# Fitting a helical minibinder to a SWIM-type domain

An arginine sits in a loop of the target, a SWIM-type domain-containing protein from Actinomycetes. It offers a partner a positive charge, a long aliphatic stem and several hydrogen-bonding groups. Here that partner is a 69-residue minibinder, with each set of mutations made on the running best. All structures and binding outcomes are computational estimates, and none has been measured.

Target sequence: MTTTAVDPAKCRRCHRALTSAKSIATGYGPGCAAKIRGAAKTADLTDFKPAQIAKATELIEQGGILRTRRPNLYTAVSGDGNTTYLVARQACTCPAGIKNRACYHRAALTILAAA

Starting binder: SEGRKRALLERFRANTDKVVDGDVDEILRAVKEMRRIIEELKAEGLHDIAESLRRIVIEVERALAQHSG

Predicted structure:
């Protein structure tokens, strides 16, 4: 017999409860997921290469980028899962960001902010 | 040196955790330490890295100003 006292999964964007396995896995309801996909096409992503935008979309879908209690700051999980980066619109603490280069973490933030 | 660069970056990262989870006083202390680390990076000749990290500190300071009370 398994214990099922699990906190309700909530959409990371609108905070409504999530009930489908797909939505729970991504952390977004279908309406919010659609808005995020649309933002990936319409946001000002001119600083980012197509590969960075694709990786940003994957990071969002995997739940690897989260808003902090600070409205302009996000956290992003590294590819190997062992490191957390602090991300802002114009800066990131990841290896590319400390070299003042565009990174897919900033692309992910830009998409989420436009959604 | 490479070892000092690595140590400075590790110290900076430790302070970013306080920025995410700390109260105002903890964040203010973290910002002071982060700015000290940036000055040490500049003293090591690592100006590009220091400037990149300074942009993070500016965003933290903006967040604090918006939540003053």
């Amino acid at each position: 017999m398994t214990t099922t006292a699990v906190d309700p999964a909530k959409c990371r964007r609108c905070h409504r409860a999530l009930t489908s396995a797909k939505s729970i896995a991504t952390g977004y309801g279908p309406g919010c997921a659609a808005k995020i996909r649309g933002a990936a096409k319409t946001a000002d992503l001119t600083d980012f290469k197509p590969a960075q935008i694709a990786k940003a979309t994957e990071l969002i879908e995997q739940g690897g980028i989260l808003r902090t209690r600070r409205p302009n700051l996000y956290t992003a999980v590294s590819g190997d899962g062992n490191t957390t980066y602090l991300v802002a619109r114009q800066a990131c603490t990841c290896p590319a960001g400390i070299k003042n280069r565009a990174c897919y973490h900033r692309a992910a933030l830009t998409i989420l902010a436009a959604a | 040196s490479e070892g000092r660069k690595r140590a400075l970056l590790e110290r900076f990262r430790a302070n970013t955790d306080k920025v995410v989870d700390g109260d105002v006083d903890e964040i203010l202390r973290a910002v002071k330490e982060m700015r000290r680390i940036i000055e040490e990076l500049k003293a090591e000749g690592l100006h590009d890295i220091a400037e990149s990290l300074r942009r993070i500190v500016i965003e933290v300071e903006r967040a604090l100003a918006q939540h003053s009370g």

The arginine is target Arg70, initially met by the backbone of binder Gly22 and by Ala63. The binder's first helix lies against target Thr68, Thr75, Thr83 and Leu86. Its third helix reaches from target Ile98 and Asn100, across Ala91 to Thr93, to Asn72.

## 1. D17E and A63S

This design is predicted to bind better and becomes the running best. Binder position 17, in the first helix, has no lasting target contact before or after, while Ser63 rests against target Arg70 as alanine did. The backbones of binder Val20 and Asp21 gain hydrogen bonds to target Arg69. These may explain the gain, but neither mutation can be credited alone.

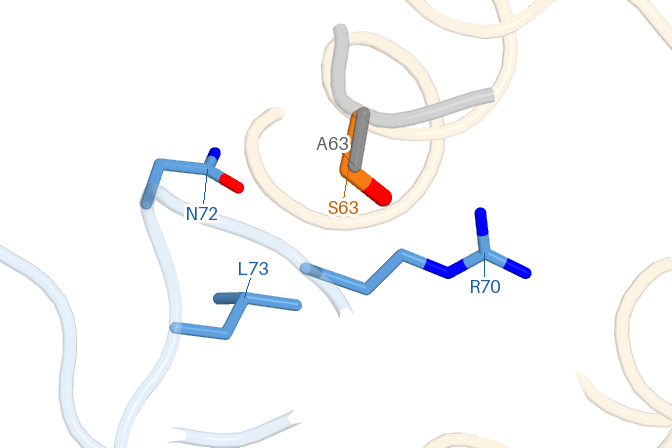
A63S, with the old side chain in gray, the new one in orange, and target Arg70, Asn72 and Leu73 in blue. These views use one predicted model apiece and draw its polar contacts as dashes; the text counts only contacts that most of the models share.

## 2. S52L, R62S and Q66W

Predicted binding is worse, and these third-helix mutations are dropped. Leu52 lies against target Ile98 and Asn100 but cannot reproduce serine's hydrogen bond to the Ile98 backbone. Binder Arg55 also loses its bond to Asn100. Ser62 gives up a faint contact with target Asn72, and position 66 remains unengaged. Leucine may be too bulky here, although its effect is not isolated.

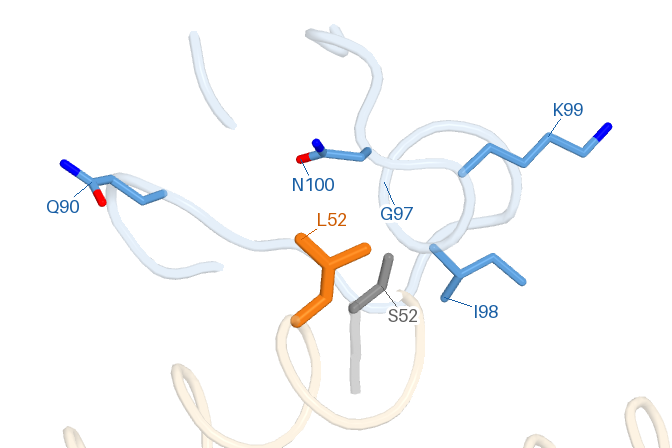
S52L beside target Gly97, Ile98, Lys99 and Asn100.

## 3. E59A

Alanine is predicted to improve binding and is carried forward. Glu59, in the third helix, hydrogen-bonds to target Asn72 and packs against Ala88, whereas Ala59 only grazes Leu73 and Ala88. Meanwhile binder Ser63 leaves target Arg70 to bond with the Pro71 backbone and rest on Leu73, and binder Ile27 meets Arg70. Removing a carboxylate that is costly to desolvate may let the helix settle more favorably.

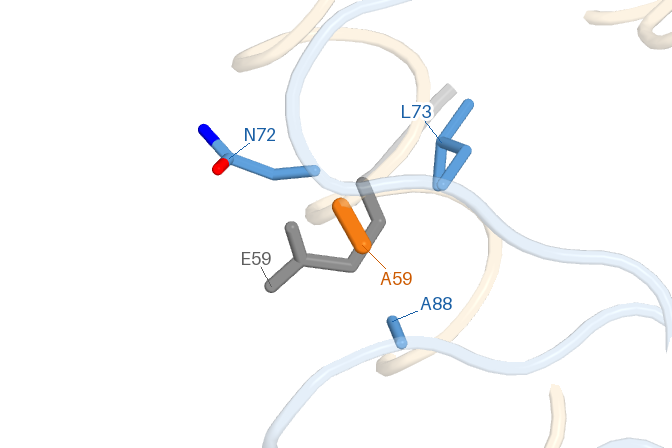
E59A with target Asn72, Leu73 and Ala88.

## 4. R13K, I27A and I56M

Together these give better predicted binding, and all enter the running best. In the first helix, Lys13 replaces arginine's glancing contacts with a hydrogen bond to the target Thr84 backbone. In the second, Ala27 largely withdraws from target Arg70, which gains a bond to the backbone of binder Val19. In the third, Met56 retains isoleucine's contacts with target Ala91 to Thr93 and extends over Leu86 to Ala88. Any of these changes could contribute.

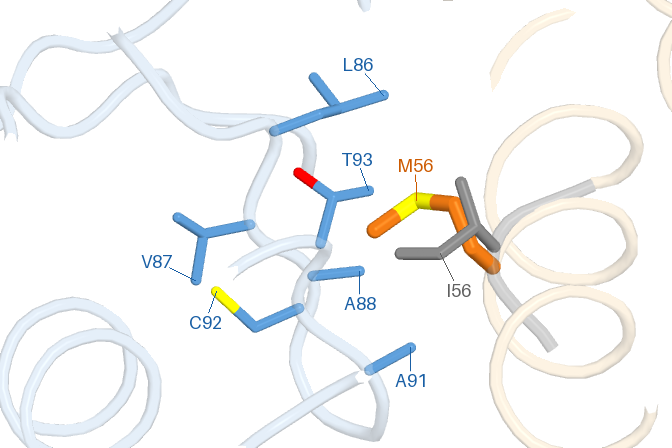
I56M with target Leu86 to Ala88 and Ala91 to Thr93.

## 5. E51R and S52G

The pair leaves predicted binding about the same and is not kept. Arg51 brushes target Asn100, where glutamate had no steady contact. Gly52 loses serine's hydrogen bonds to the target Ile98 and Asn100 backbone, but binder Ile49 and Leu53 now pack against Ile98. Closer nonpolar contact may offset the lost bonds.

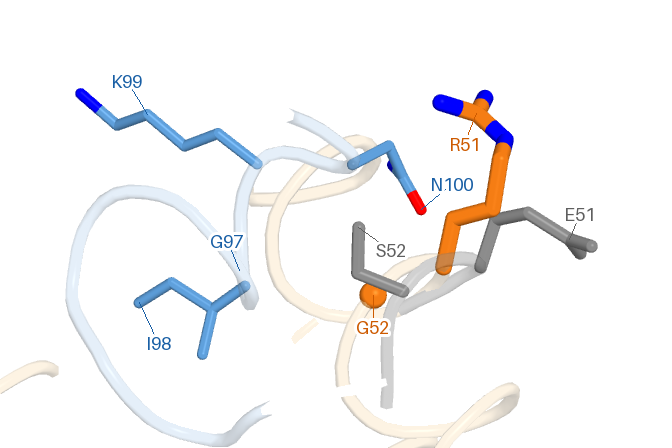
S52G and E51R near target Gly97 to Asn100.

## 6. M56V

Valine is predicted to bind about as well as methionine, which stays. The broad contact across target Leu86 to Ala88 and Ala91 to Thr93 shrinks to Thr93 alone. Methionine's reach therefore seems dispensable, a reason not to credit it with the gain in design 4.

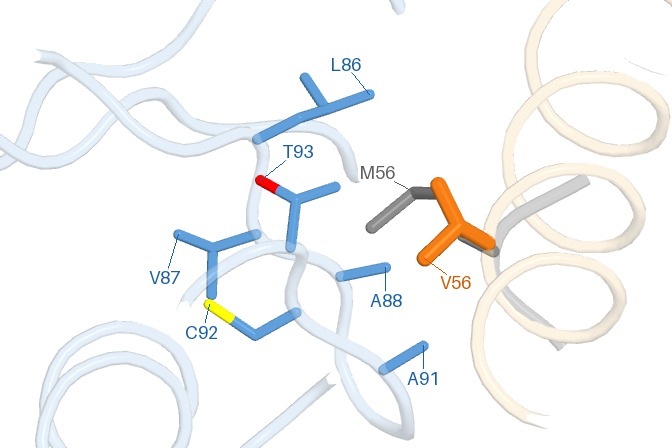
M56V facing target Leu86 to Ala88 and Ala91 to Thr93.

## 7. V19E and I49V

Computed binding hardly moves, so the running best stands. Glu19, late in the first helix, preserves the backbone hydrogen bond to target Arg70 and adds packing and a salt bridge with it. Binder position 49 skims target Ile98 with either side chain. The ion pair may only repay the cost of taking its charges out of water.

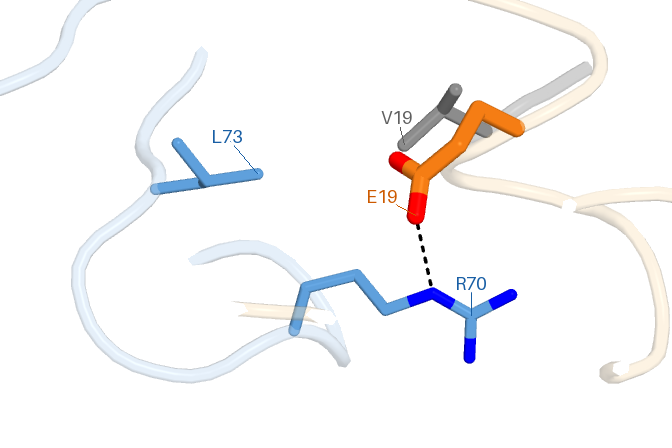
V19E with target Arg70 and Leu73.

## 8. V24Q

This mutation is neutral for predicted binding and is left behind. Val24, in the second helix, scarcely reaches target Arg70, while glutamine hydrogen-bonds to it. The new bond probably replaces an equally good one to water.

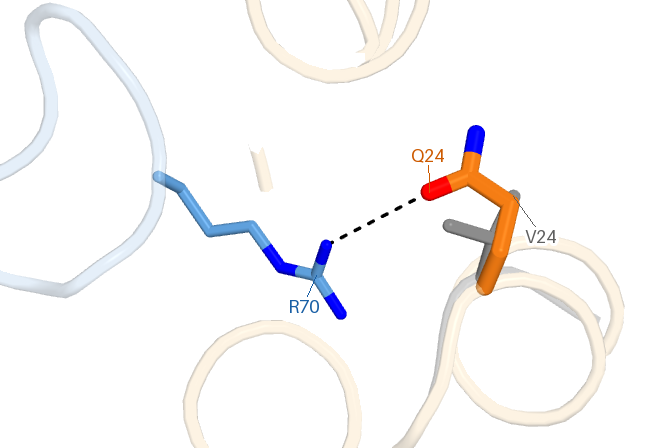
V24Q beside target Arg70.

## 9. L9M, K13N and G22Q

Predicted binding is again similar, and none of these is adopted. Binder position 9, in the first helix, stays in slight contact with target Ile98. Asn13 loses lysine's bond to target Thr84 and merely brushes Thr93, suggesting that the bond is not essential. In the binder's loop, Gln22 keeps glycine's backbone bonds to target Arg69 and Arg70.

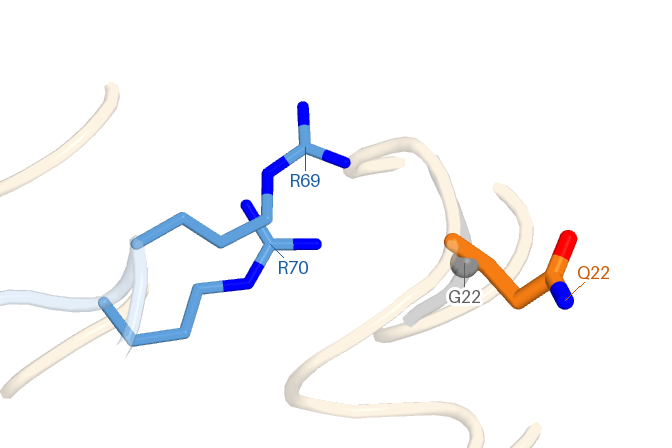
G22Q with target Arg69 and Arg70.

## 10. V19F

Phenylalanine makes little difference to modelled binding, so Val19 remains. The backbone bond to target Arg70 persists, and the ring adds packing against Arg70 and Leu73. Binder Val20 gains a backbone bond to target Arg69, but binder Leu64 loses its contact with Arg70. One nonpolar contact may simply substitute for another.

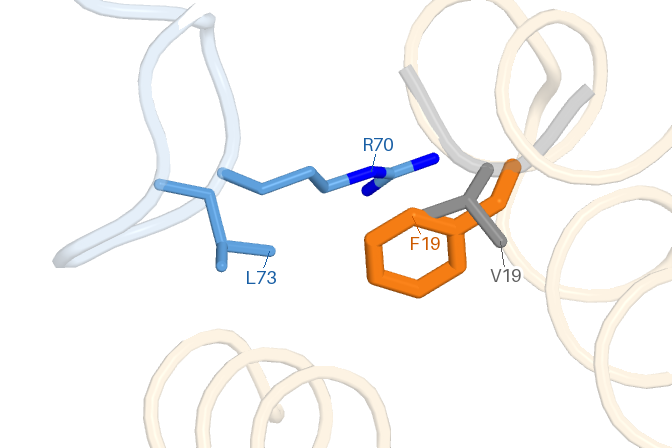
V19F near target Arg70 and Leu73.

## 11. L9M, G22W and L64D

This design is predicted to bind worse and is discarded. Met9 packs more fully against target Ile98. Trp22 leans on target Arg69 but forfeits the backbone bonds to Arg69 and Arg70. In the third helix, Asp64 trades leucine's packing against Arg70 for a salt bridge, and neighboring Ser63 shifts its hydrogen bond from target Pro71 to Arg70. The lost backbone bonds or the lost leucine contact could be responsible.

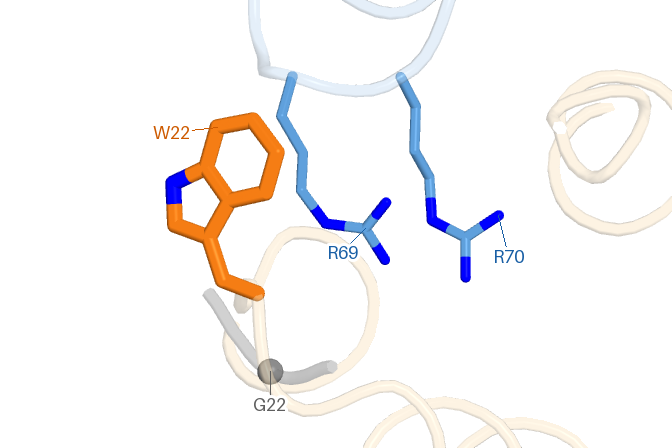
G22W beside target Arg69 and Arg70.

## 12. F12M

Expected binding is essentially unchanged, and Phe12 is retained. This first-helix residue only grazes target Thr93, and methionine makes no persistent contact, so there is apparently little to lose.

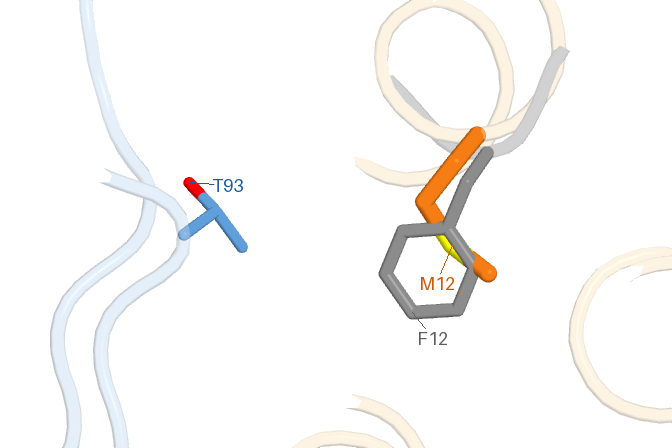
F12M near target Thr93.

## 13. H67D

The design matches the running best in predicted binding and does not replace it. His67, in the binder's tail, hydrogen-bonds to target Arg70 and rests on Pro71. Aspartate keeps the proline contact and forms a salt bridge with Arg70. Either polar pairing seems to serve.

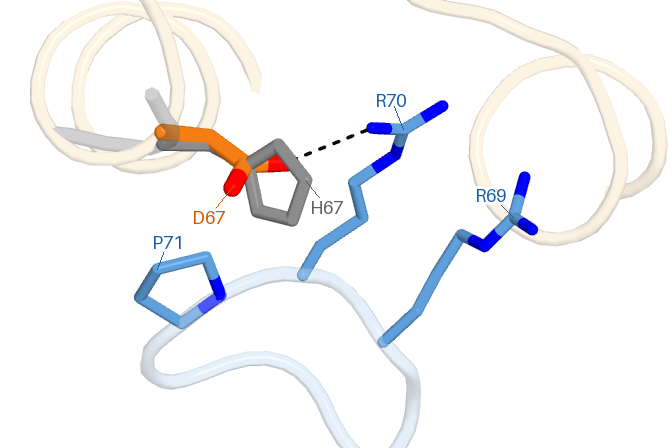
H67D with target Arg69, Arg70 and Pro71.

## 14. R55K

Predicted binding holds level, and Arg55 stays. Both side chains reach from the third helix to hydrogen-bond with target Asn100, consistent with one long, positively charged donor standing in for another.

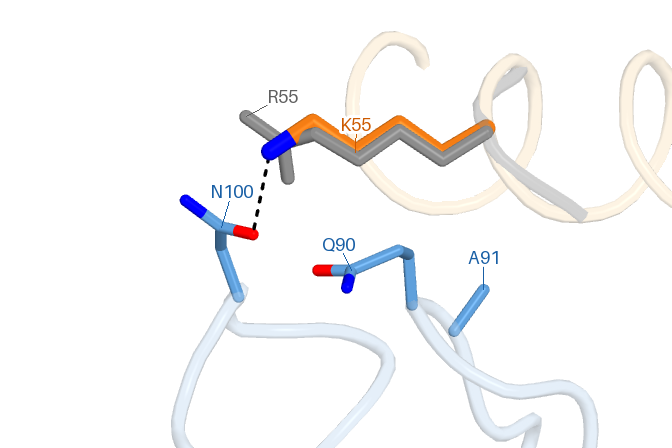
R55K with target Gln90, Ala91 and Asn100.

## 15. L53F

No appreciable change in binding is predicted, and the mutation is set aside. Phenylalanine turns this third-helix position's light touch on target Ile98 into packing. However, binder Ser52 loses its bonds to the target backbone, and Met56 leaves target Thr93, while the backbones of binder Asp48 and Ser52 bond to target Asn100. Gains and losses appear to cancel.

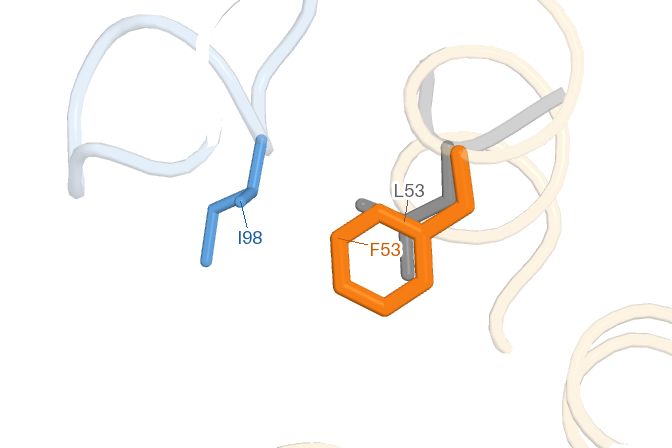
L53F beside target Ile98.

## 16. A27D

The aspartate design is predicted to bind worse, so Ala27 is kept. Alanine lies at the edge of contact with target Arg70, whereas aspartate forms a salt bridge with it. That contact does not explain the loss. Partial burial of the charge or aspartate's low helix propensity might.

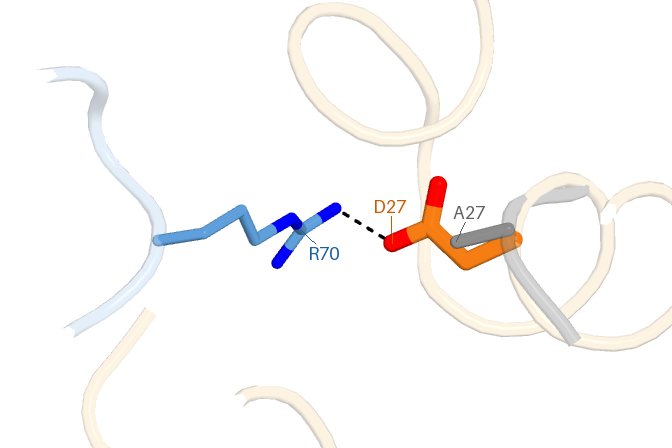
A27D beside target Arg70.

## The resulting binder

Design 4 is the overall best and is predicted to bind far better than the starting binder, with a confidently modelled interface. It carries R13K, D17E, I27A, I56M, E59A and A63S.

Final binder: SEGRKRALLERFKANTEKVVDGDVDEALRAVKEMRRIIEELKAEGLHDIAESLRRMVIAVERSLAQHSG

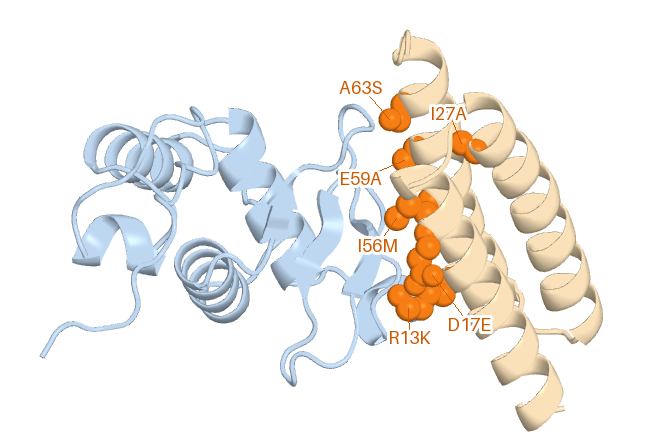
The whole final complex, with the target in pale blue, the binder in pale orange and the side chains that differ from the start as orange spheres.

## What this target wants

The predictions favor meeting target Arg69 and Arg70 with the backbone of binder positions 19, 21 and 22. Glycine or glutamine at 22 preserves this arrangement. The same target loop is also held by a small hydroxyl at binder position 63 that bonds to Pro71, a nonpolar Leu64 against Arg70, and polar residues at 66 and 67. At binder position 59, alanine is favored over glutamate, the only gain traced to a single mutation.

Elsewhere, binder Thr16 and Val20 supply packing against target Leu86 and Thr68. Position 56 accepts either methionine or valine as its hydrophobic side chain, 55 accepts arginine or lysine as a donor to target Asn100, and Lys13 appears replaceable. A small residue seems to suit position 52, beside target Ile98.

The predictions argue against aspartate at binder position 27 and, less certainly because they come with other mutations, against Leu52, Trp22 and Asp64. No design that adds a salt bridge to target Arg70 is predicted to bind better, however inviting its charge appears.